# Tuning a minibinder against ribonuclease VapC

The target is ribonuclease VapC.

Target sequence: MGIVIDTDILIDLLRNKEYAVSKIKGLEKNEELATTDINAFELYFGAYNSRDKEKNIASTKGLLKTMTLLHTQEESMETAGRIFAQRRAKGKMIEIRDLLIAAIALQNGCKLITNNRNHFEGIEGLSICDGYN

Starting binder sequence: MKLSKFSRIALKLVYKEMIKKGGKDFFFAFFADDEEEADEAYKKAKKHDKEILEEIKKILDEE

Predicted complex (target, then binder):
Amino acid sequence: MGIVIDTDILIDLLRNKEYAVSKIKGLEKNEELATTDINAFELYFGAYNSRDKEKNIASTKGLLKTMTLLHTQEESMETAGRIFAQRRAKGKMIEIRDLLIAAIALQNGCKLITNNRNHFEGIEGLSICDGYN
Amino acid sequence: MKLSKFSRIALKLVYKEMIKKGGKDFFFAFFADDEEEADEAYKKAKKHDKEILEEIKKILDEE
Repeated sequence: MGIVIDTDILIDLLRNKEYAVSKIKGLEKNEELATTDINAFELYFGAYNSRDKEKNIASTKGLLKTMTLLHTQEESMETAGRIFAQRRAKGKMIEIRDLLIAAIALQNGCKLITNNRNHFEGIEGLSICDGYN
Repeated sequence: MKLSKFSRIALKLVYKEMIKKGGKDFFFAFFADDEEEADEAYKKAKKHDKEILEEIKKILDEE
């Protein structure tokens, strides 16, 4: 069983925020730390567009090496389709990034830790851990 | 390990969403420390979008 770390928390880790470091160190004791190819892409996109590009790319690579990188698979796409249909039926829009991250976490039997619980509310089977606000 | 075709499709969709909705406020939330830096990052992303996407795919293929 693993825990997928959402991008907002990964950014705080890259910035060495004490509350993020403490939270993740606590989780690491009992959970396999993971993130997704979606989250990794978001970090690299931000890094490539930042002022200190080379530093931020290197920091991102270093962080991602400390955790399991989960990839989008065919089953992820099938799960994303189910989530999307369920959200449309309820009249609740969902961002593509939220949809895919949730689908990958579900496909891999992982919990998700995020500061944006409301984005993922109501997704069947998804265990959400609150971050640190 | 090479990115699967599903990963490539997913990244393209996320990328398009980021560019469309992101704007300056989106980049302010990432590495930017102020609004000017965020605006600079946004303009850079729009100018070099295909090149950035291909470079990131290379990094992810290596991991």

The structures and binding effects described here may be plausible, but all are computed and none is measured.

## Helix 1 and the C-terminal tail

What happens with A10T, where the binder's small helix 1 alanine lies against target T72 and L100?

Result: The mutation is predicted to be damaging, and the starting design remains the running best. Threonine keeps those neighbors and adds target M77, but binder V14 loses touch with target R97. A branched, polar side chain probably fits this snug helical site less well.

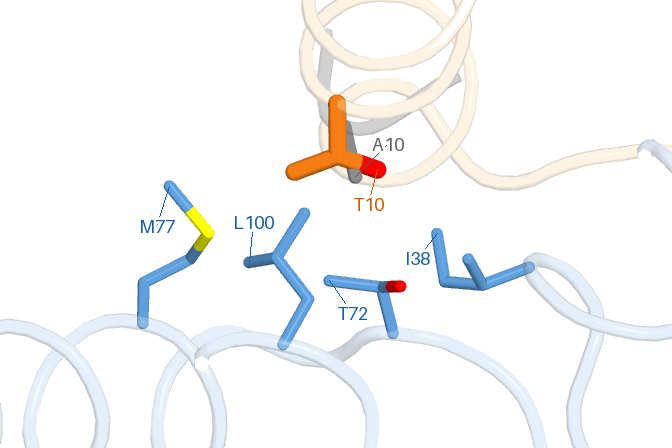
A10T beside target I38, T72, M77 and L100, with the old side chain gray, the new one orange and target residues blue. Throughout, dashed lines are the polar contacts of just the one model drawn; only those that persist from model to model count as bonds in the text.

How does E63L fare, given that the binder's terminal glutamate hydrogen-bonds to target Y44?

Result: Predicted affinity is about the same, so E63 stays. Leucine trades the hydrogen bond for nonpolar contact with target Y44, L64 and L69, while binder L13 parts from target I96. The gains and losses may simply cancel.

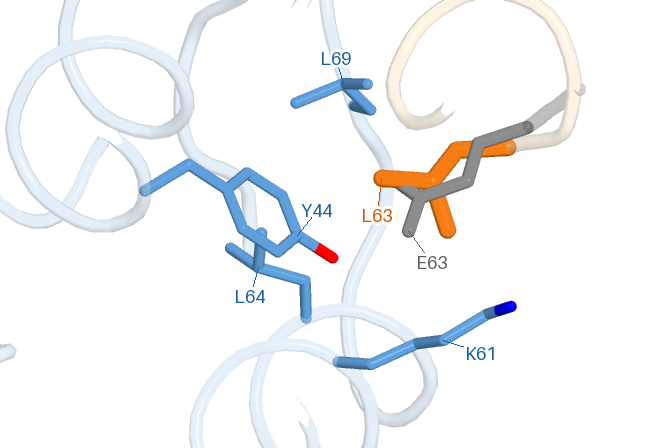
E63L with target Y44, K61, L64 and L69.

## Helices 2 and 3 and their neighbors

Binder F27 rests on target F45, loop residue F31 touches target L14, G46, A47, S50 and N56, and E40 forms a salt bridge with target R51. What does F27Y+F31V+E40D do?

Result: The combination is computed to be unfavorable and is dropped. Y27 still meets target F45, but V31 reaches only G46, and D40 finds no lasting partner. The shorter side chains at 31 and 40 are plausible causes, though neither is tested alone.

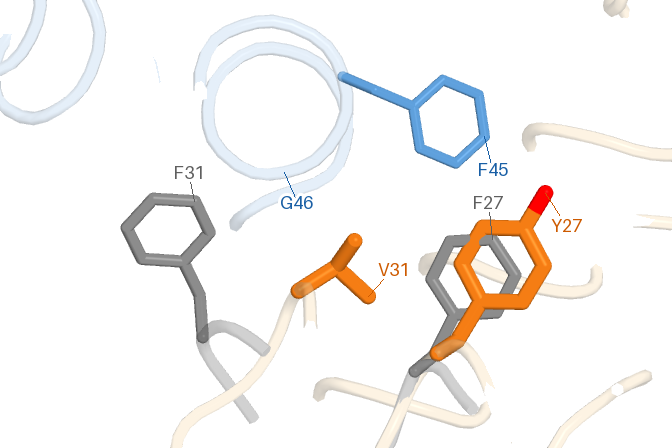
F31V and F27Y near target F45 and G46, with the old binder superimposed on the new pose.

What about F6H+E37W+A41N? Binder F6 lies across target T72, Q73, E74 and M77, while in helix 3 E37 touches target R51 and A41 touches target N49.

Result: Predicted affinity is lower, and the starting design stands. H6 keeps the same neighbors, W37 meets target S50 and R51, and N41 hydrogen-bonds to the N49 backbone. Binder D34 replaces E40 as the salt-bridge partner of R51, and binder F27 and A45 leave target F45. That lost packing may outweigh the additions, but no single mutation can be blamed.

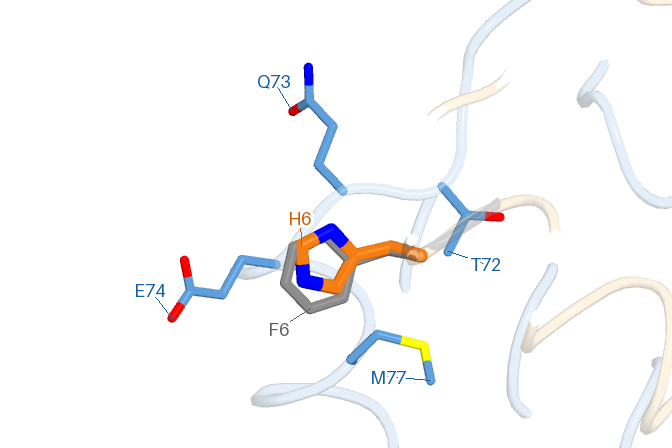
F6H against target T72, Q73, E74 and M77.

## Around target F41, Y44 and F45

In helix 4, binder L53 sits against target F41. What is the effect of L53W?

Result: The mutation is predicted to be tolerated, without a clear gain, and leucine is retained. Tryptophan also touches only F41, suggesting that there is room for the extra bulk but little for it to grip.

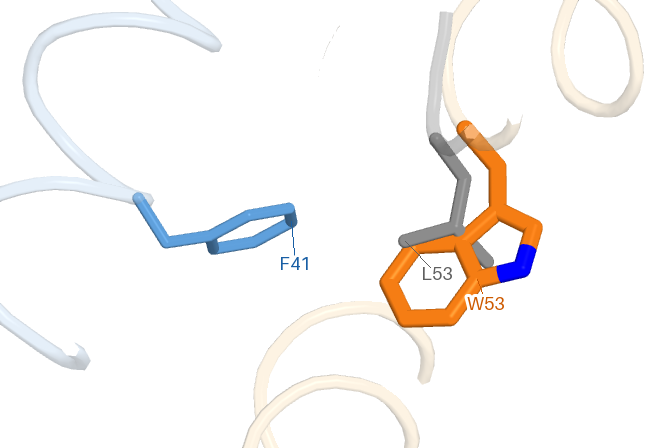
L53W next to target F41.

Binder Y15, in helix 1, contacts the rings of target F41 and F45. How does Y15M compare?

Result: Y15M is predicted to be strongly advantageous and becomes the running best. Methionine touches the same residues, so the contacts alone do not explain the gain. Its flexible, nonpolar chain may settle against the rings more easily than a rigid tyrosine with a hydroxyl to accommodate.

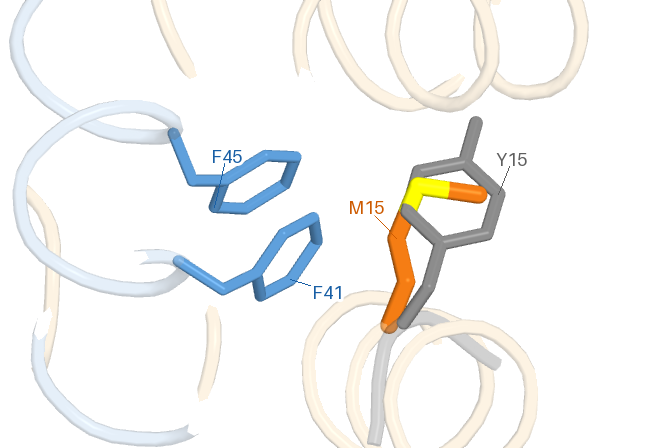
Y15M with target F41 and F45.

With M15 in place, binder E63 both hydrogen-bonds to target Y44 and leans on it. What does E63Y bring?

Result: Predicted affinity is essentially unchanged, and the mutation is not kept. Tyrosine preserves the hydrogen bond and reaches target L64 and L69, with small shifts elsewhere. As with leucine, covering this patch earns little, perhaps because the chain end is mobile.

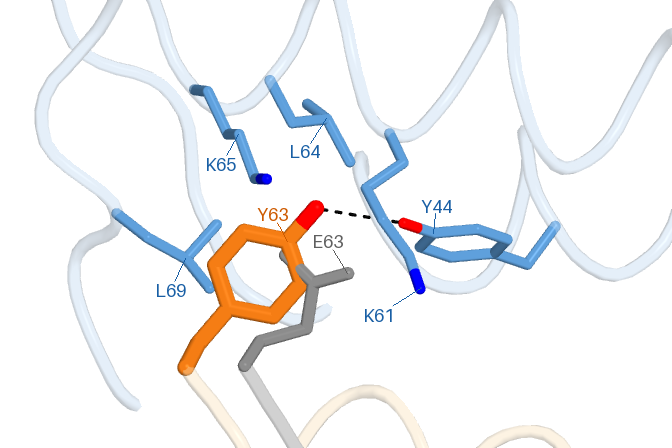
E63Y among target Y44, K61, L64, K65 and L69.

## Along helices 1 and 4

Binder E17 touches target E95 and I96 and hydrogen-bonds to the backbone of I96 and R97, with its charge close to the like charge of E95. What follows from E17Y?

Result: Predicted affinity is far lower, so E17 stays. The mutant cannot be placed reliably on the target. Glutamate's carboxylate is well suited to accepting hydrogen bonds from backbone amides, and this probably matters more than any repulsion from E95.

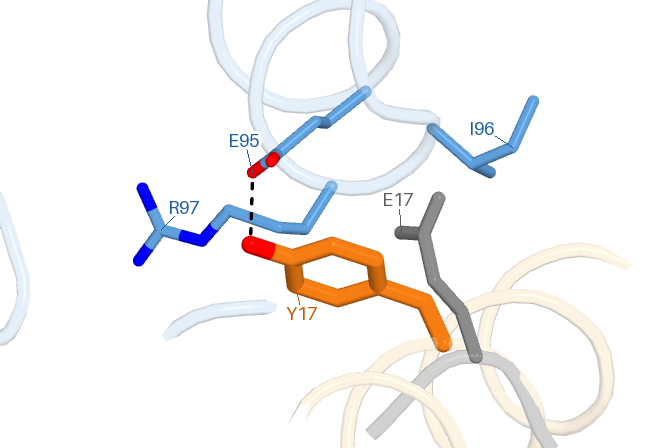
E17Y near target E95, I96 and R97.

How does the binder respond to E55P, at a helix 4 glutamate that lies against target Y48?

Result: The change is computed to be highly unfavorable and is discarded. Proline still touches Y48, although binder I59 loses target I57. Proline lacks the amide hydrogen needed within a helix, so it likely distorts helix 4.

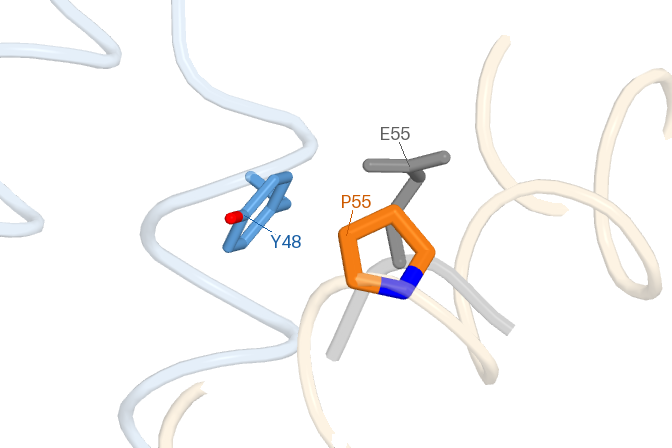
E55P beside target Y48.

Binder F6 covers target T72, Q73, E74 and M77, S7 hydrogen-bonds to target D37 and the T72 backbone, and E63 bonds to target Y44. What does F6K+S7K+E63K do?

Result: These lysines together are predicted to be severely damaging, and none is kept. No dependable binding arrangement emerges. Although target D37 and E74 are acidic, long charged chains may be poor substitutes for a flat ring and a compact serine. Their separate effects are unknown.

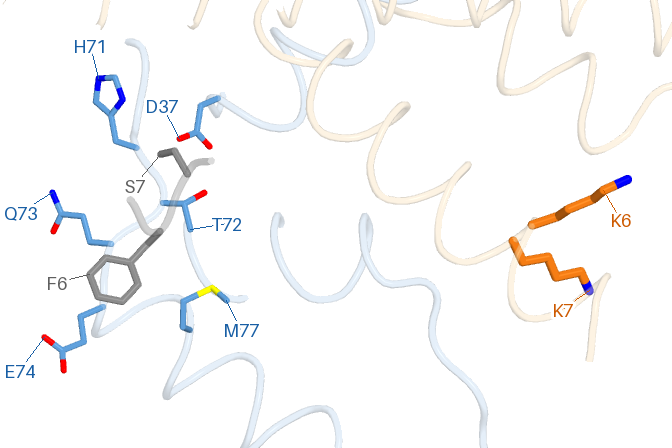
F6K and S7K near target D37, H71, T72, Q73, E74 and M77, with the mutant overlaid on the earlier design's pose.

In the middle of helix 1, binder V14 meets target I38, F41 and R97. What happens with V14M?

Result: Predicted affinity falls sharply, and valine remains. The position of the mutant on the target becomes uncertain. Methionine is also hydrophobic, so the likely problem is its length in a closely packed site.

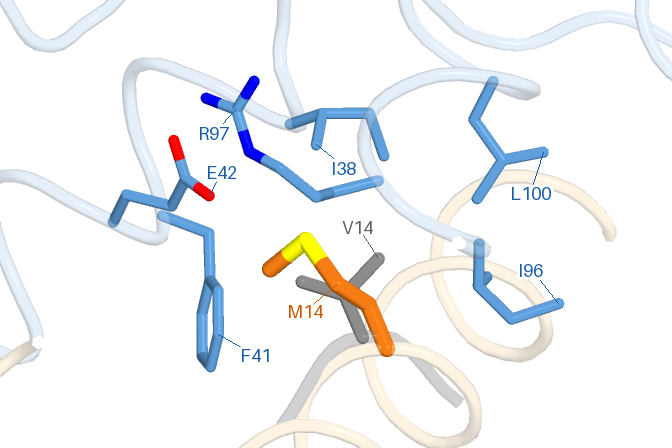
V14M amid target I38, F41, E42, I96, R97 and L100.

## The target's aromatic helix and its flanks

Binder I52, in helix 4, presses on target F45 and Y48. What is the outcome of I52S?

Result: The mutation is computed to be favorable and joins M15 in the running best. Serine keeps both aromatic neighbors and adds a hydrogen bond to target N49, which binder A45 now touches too. A small polar side chain seems to suit this boundary between rings and an amide.

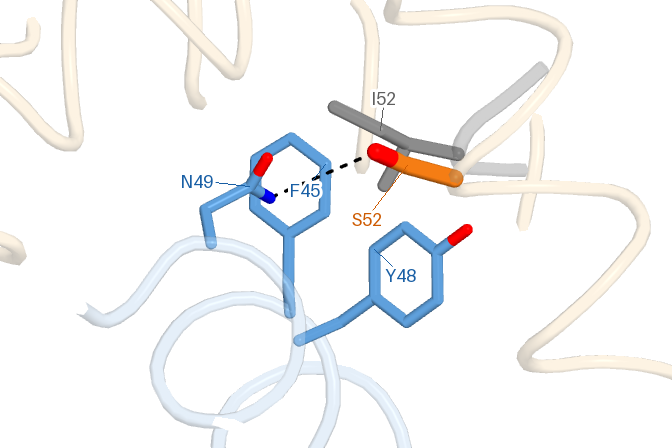
I52S with target F45, Y48 and N49.

What about V14W+D34E+E37N? Binder V14 contacts target I38 and F41, loop residue D34 only grazes target R51, and E37 touches R51 and hydrogen-bonds to its backbone.

Result: The set is predicted to be very damaging and is not adopted. The mutant has no well-defined placement. Crowding by tryptophan would agree with the V14M result, though the other mutations may contribute.

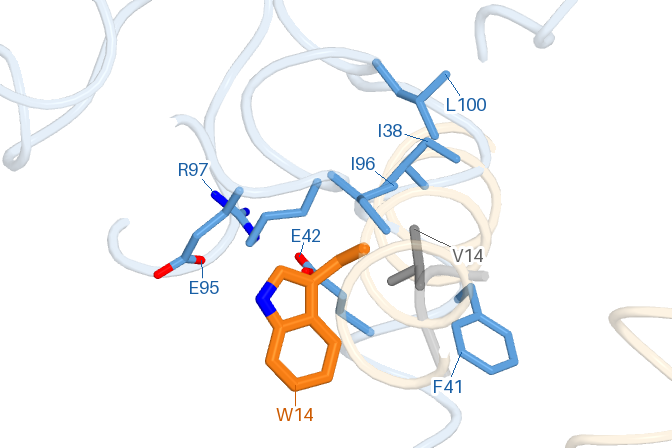
V14W near target I38, F41, E42, E95, I96, R97 and L100, with the mutant overlaid on the earlier design's pose.

Binder F6 spans target T72, Q73, E74 and M77, L11 nestles against target I38 and F41, and F27 meets target F45. How does F6N+L11W+F27T fare?

Result: Predicted affinity is much lower, leaving the running best as it is. How this mutant would dock is unresolved. Removing rings at 6 and 27 could cost packing, and enlarging 11 could crowd it, but the effects cannot be separated.

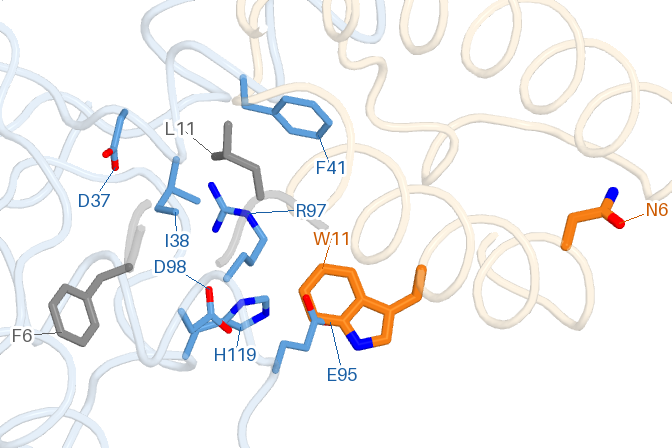
L11W and F6N with target D37, I38, F41, E95, R97, D98 and H119, with the mutant overlaid on the earlier design's pose.

What comes of M15G+A41P+E63D, where binder M15 touches target F41 and F45, A41 touches target N49, and E63 bonds to target Y44?

Result: This mutant is computed to be strongly unfavorable and is set aside. It yields no trustworthy model of the complex. Glycine removes the side chain that covers the target's rings, and both glycine and proline tend to destabilize helices, so several causes are possible.

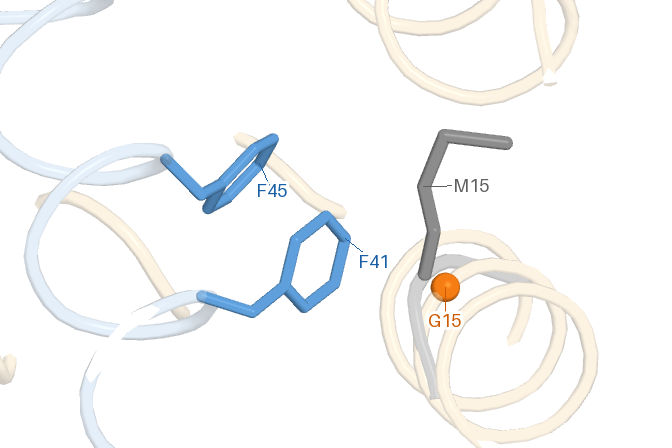
M15G beside target F41 and F45.

Binder A32, in a loop, touches target R15, A45 in helix 3 touches target F45 and N49, and E63 bonds to target Y44. What does A32E+A45R+E63M do?

Result: A large drop in affinity is predicted, and the mutations are not carried forward. E32 makes no lasting contact despite the nearby positive charge of R15. R45 retains target F45 but not N49, M63 lies on target Y44 and L64, and binder I19 leaves target F45. Since other nonpolar residues are tolerated at 63, the charged replacements for alanine are the likelier culprits, though neither is isolated.

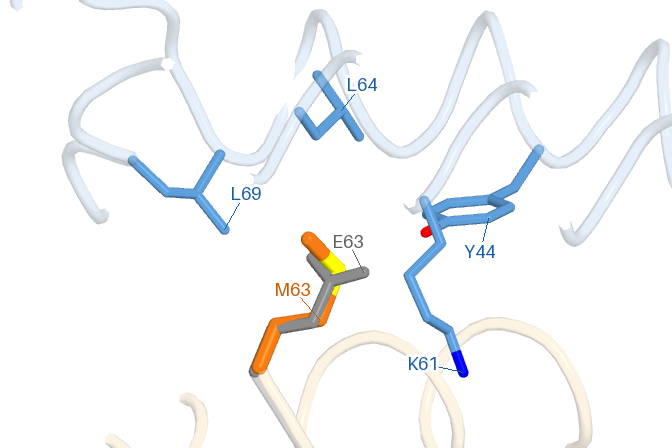
E63M with target Y44, K61, L64 and L69.

## Helix 2 and the ends of helices 1 and 4

How does M18I+F30M+I56V compare? Binder M18 contacts target F41, E42 and F45, F30 contacts target I11, L43, G46 and A47, and I56 contacts target F41, Y44, F45 and Y48.

Result: Predicted affinity is higher, and this mutant becomes the running best. I18 touches only target F45, and V56 keeps its earlier partners except F45. M30 meets target T7, I11 and G46, and its backbone hydrogen-bonds to target R15. Binder F31 gains target I11 and L14. Trimming bulk may let helix 2 and its loop seat better, but the credit belongs to the set.

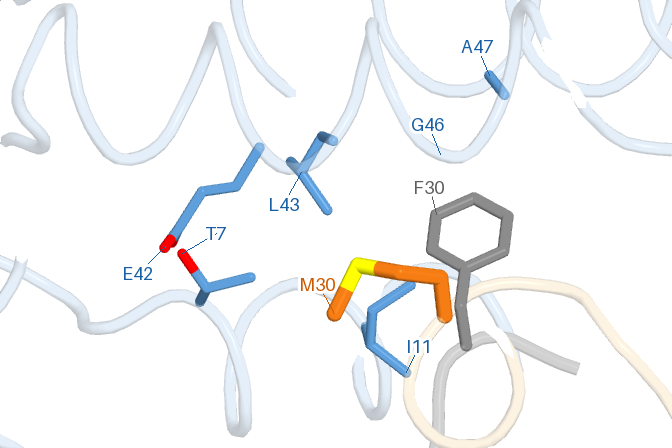
F30M among target T7, I11, E42, L43, G46 and A47.

The newly introduced binder I18 rests on target F45. What is the effect of I18V?

Result: I18V is predicted to be highly damaging, so isoleucine stays. Valine still touches F45, but binder F27, M30 and F31 lose target G46, T7 and I11 respectively. New salt bridges from binder D34 and E36 to target R51 do not make up the deficit. Position 18 may need more length than valine offers to support the neighboring packing.

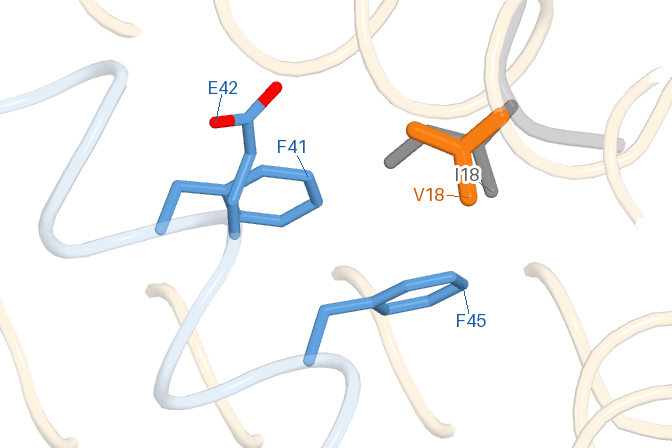
I18V with target F41, E42 and F45.

Binder E62, at the end of helix 4, only brushes target K61. What does E62Q change?

Result: The mutation is predicted to be tolerated, with affinity about level, and is not kept. Glutamine has no persistent target partner, which suggests that the charge here contributes little.

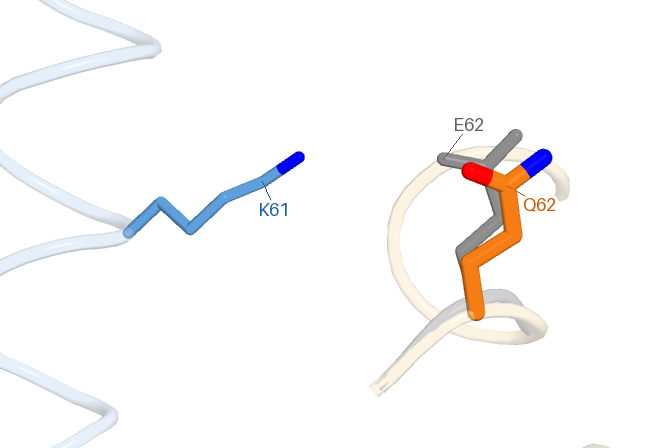
E62Q near target K61.

## What VapC wants from a binder

The overall best design carries Y15M+M18I+F30M+I52S+I56V. Its predicted affinity is far higher than that of the starting design, and its interface is modelled with confidence.

Final binder sequence: MKLSKFSRIALKLVMKEIIKKGGKDFFFAMFADDEEEADEAYKKAKKHDKESLEEVKKILDEE

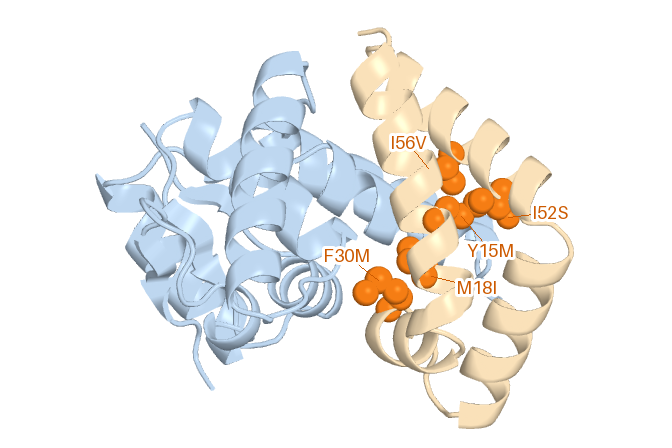
The whole final complex, with the target pale blue, the binder pale orange and side chains that differ from the start as orange spheres.

The predictions favor closely fitted nonpolar side chains around target I38, F41, Y44, F45 and Y48. Binder L11, V14, M15 and I18 supply these from helix 1, and L53, V56, I59 and L60 from helix 4. Size matters: the models prefer alanine to threonine at 10, valine to longer residues at 14, methionine to tyrosine at 15, and isoleucine to valine at 18. On the flanks, the best design keeps rings at binder 6, 27 and 31 and a methionine at 30, although these positions are only ever changed in combination.

Among polar contacts, the predictions favor binder E17 against the backbone of target I96 and R97, and a small hydrogen-bonding serine at 52 beside target N49. The best design also retains binder S7 at target D37, and E37 and E40 at target R51. Binder positions 53, 62 and 63 accept the single substitutions tried, with no clear computed benefit.

The predictions argue against extra bulk at binder 14, losing the carboxylate at 17, and proline within helix 4. They also caution against judging a mutation by the contacts it adds, since fit at the core of the interface appears to count for more than new contacts at its edges.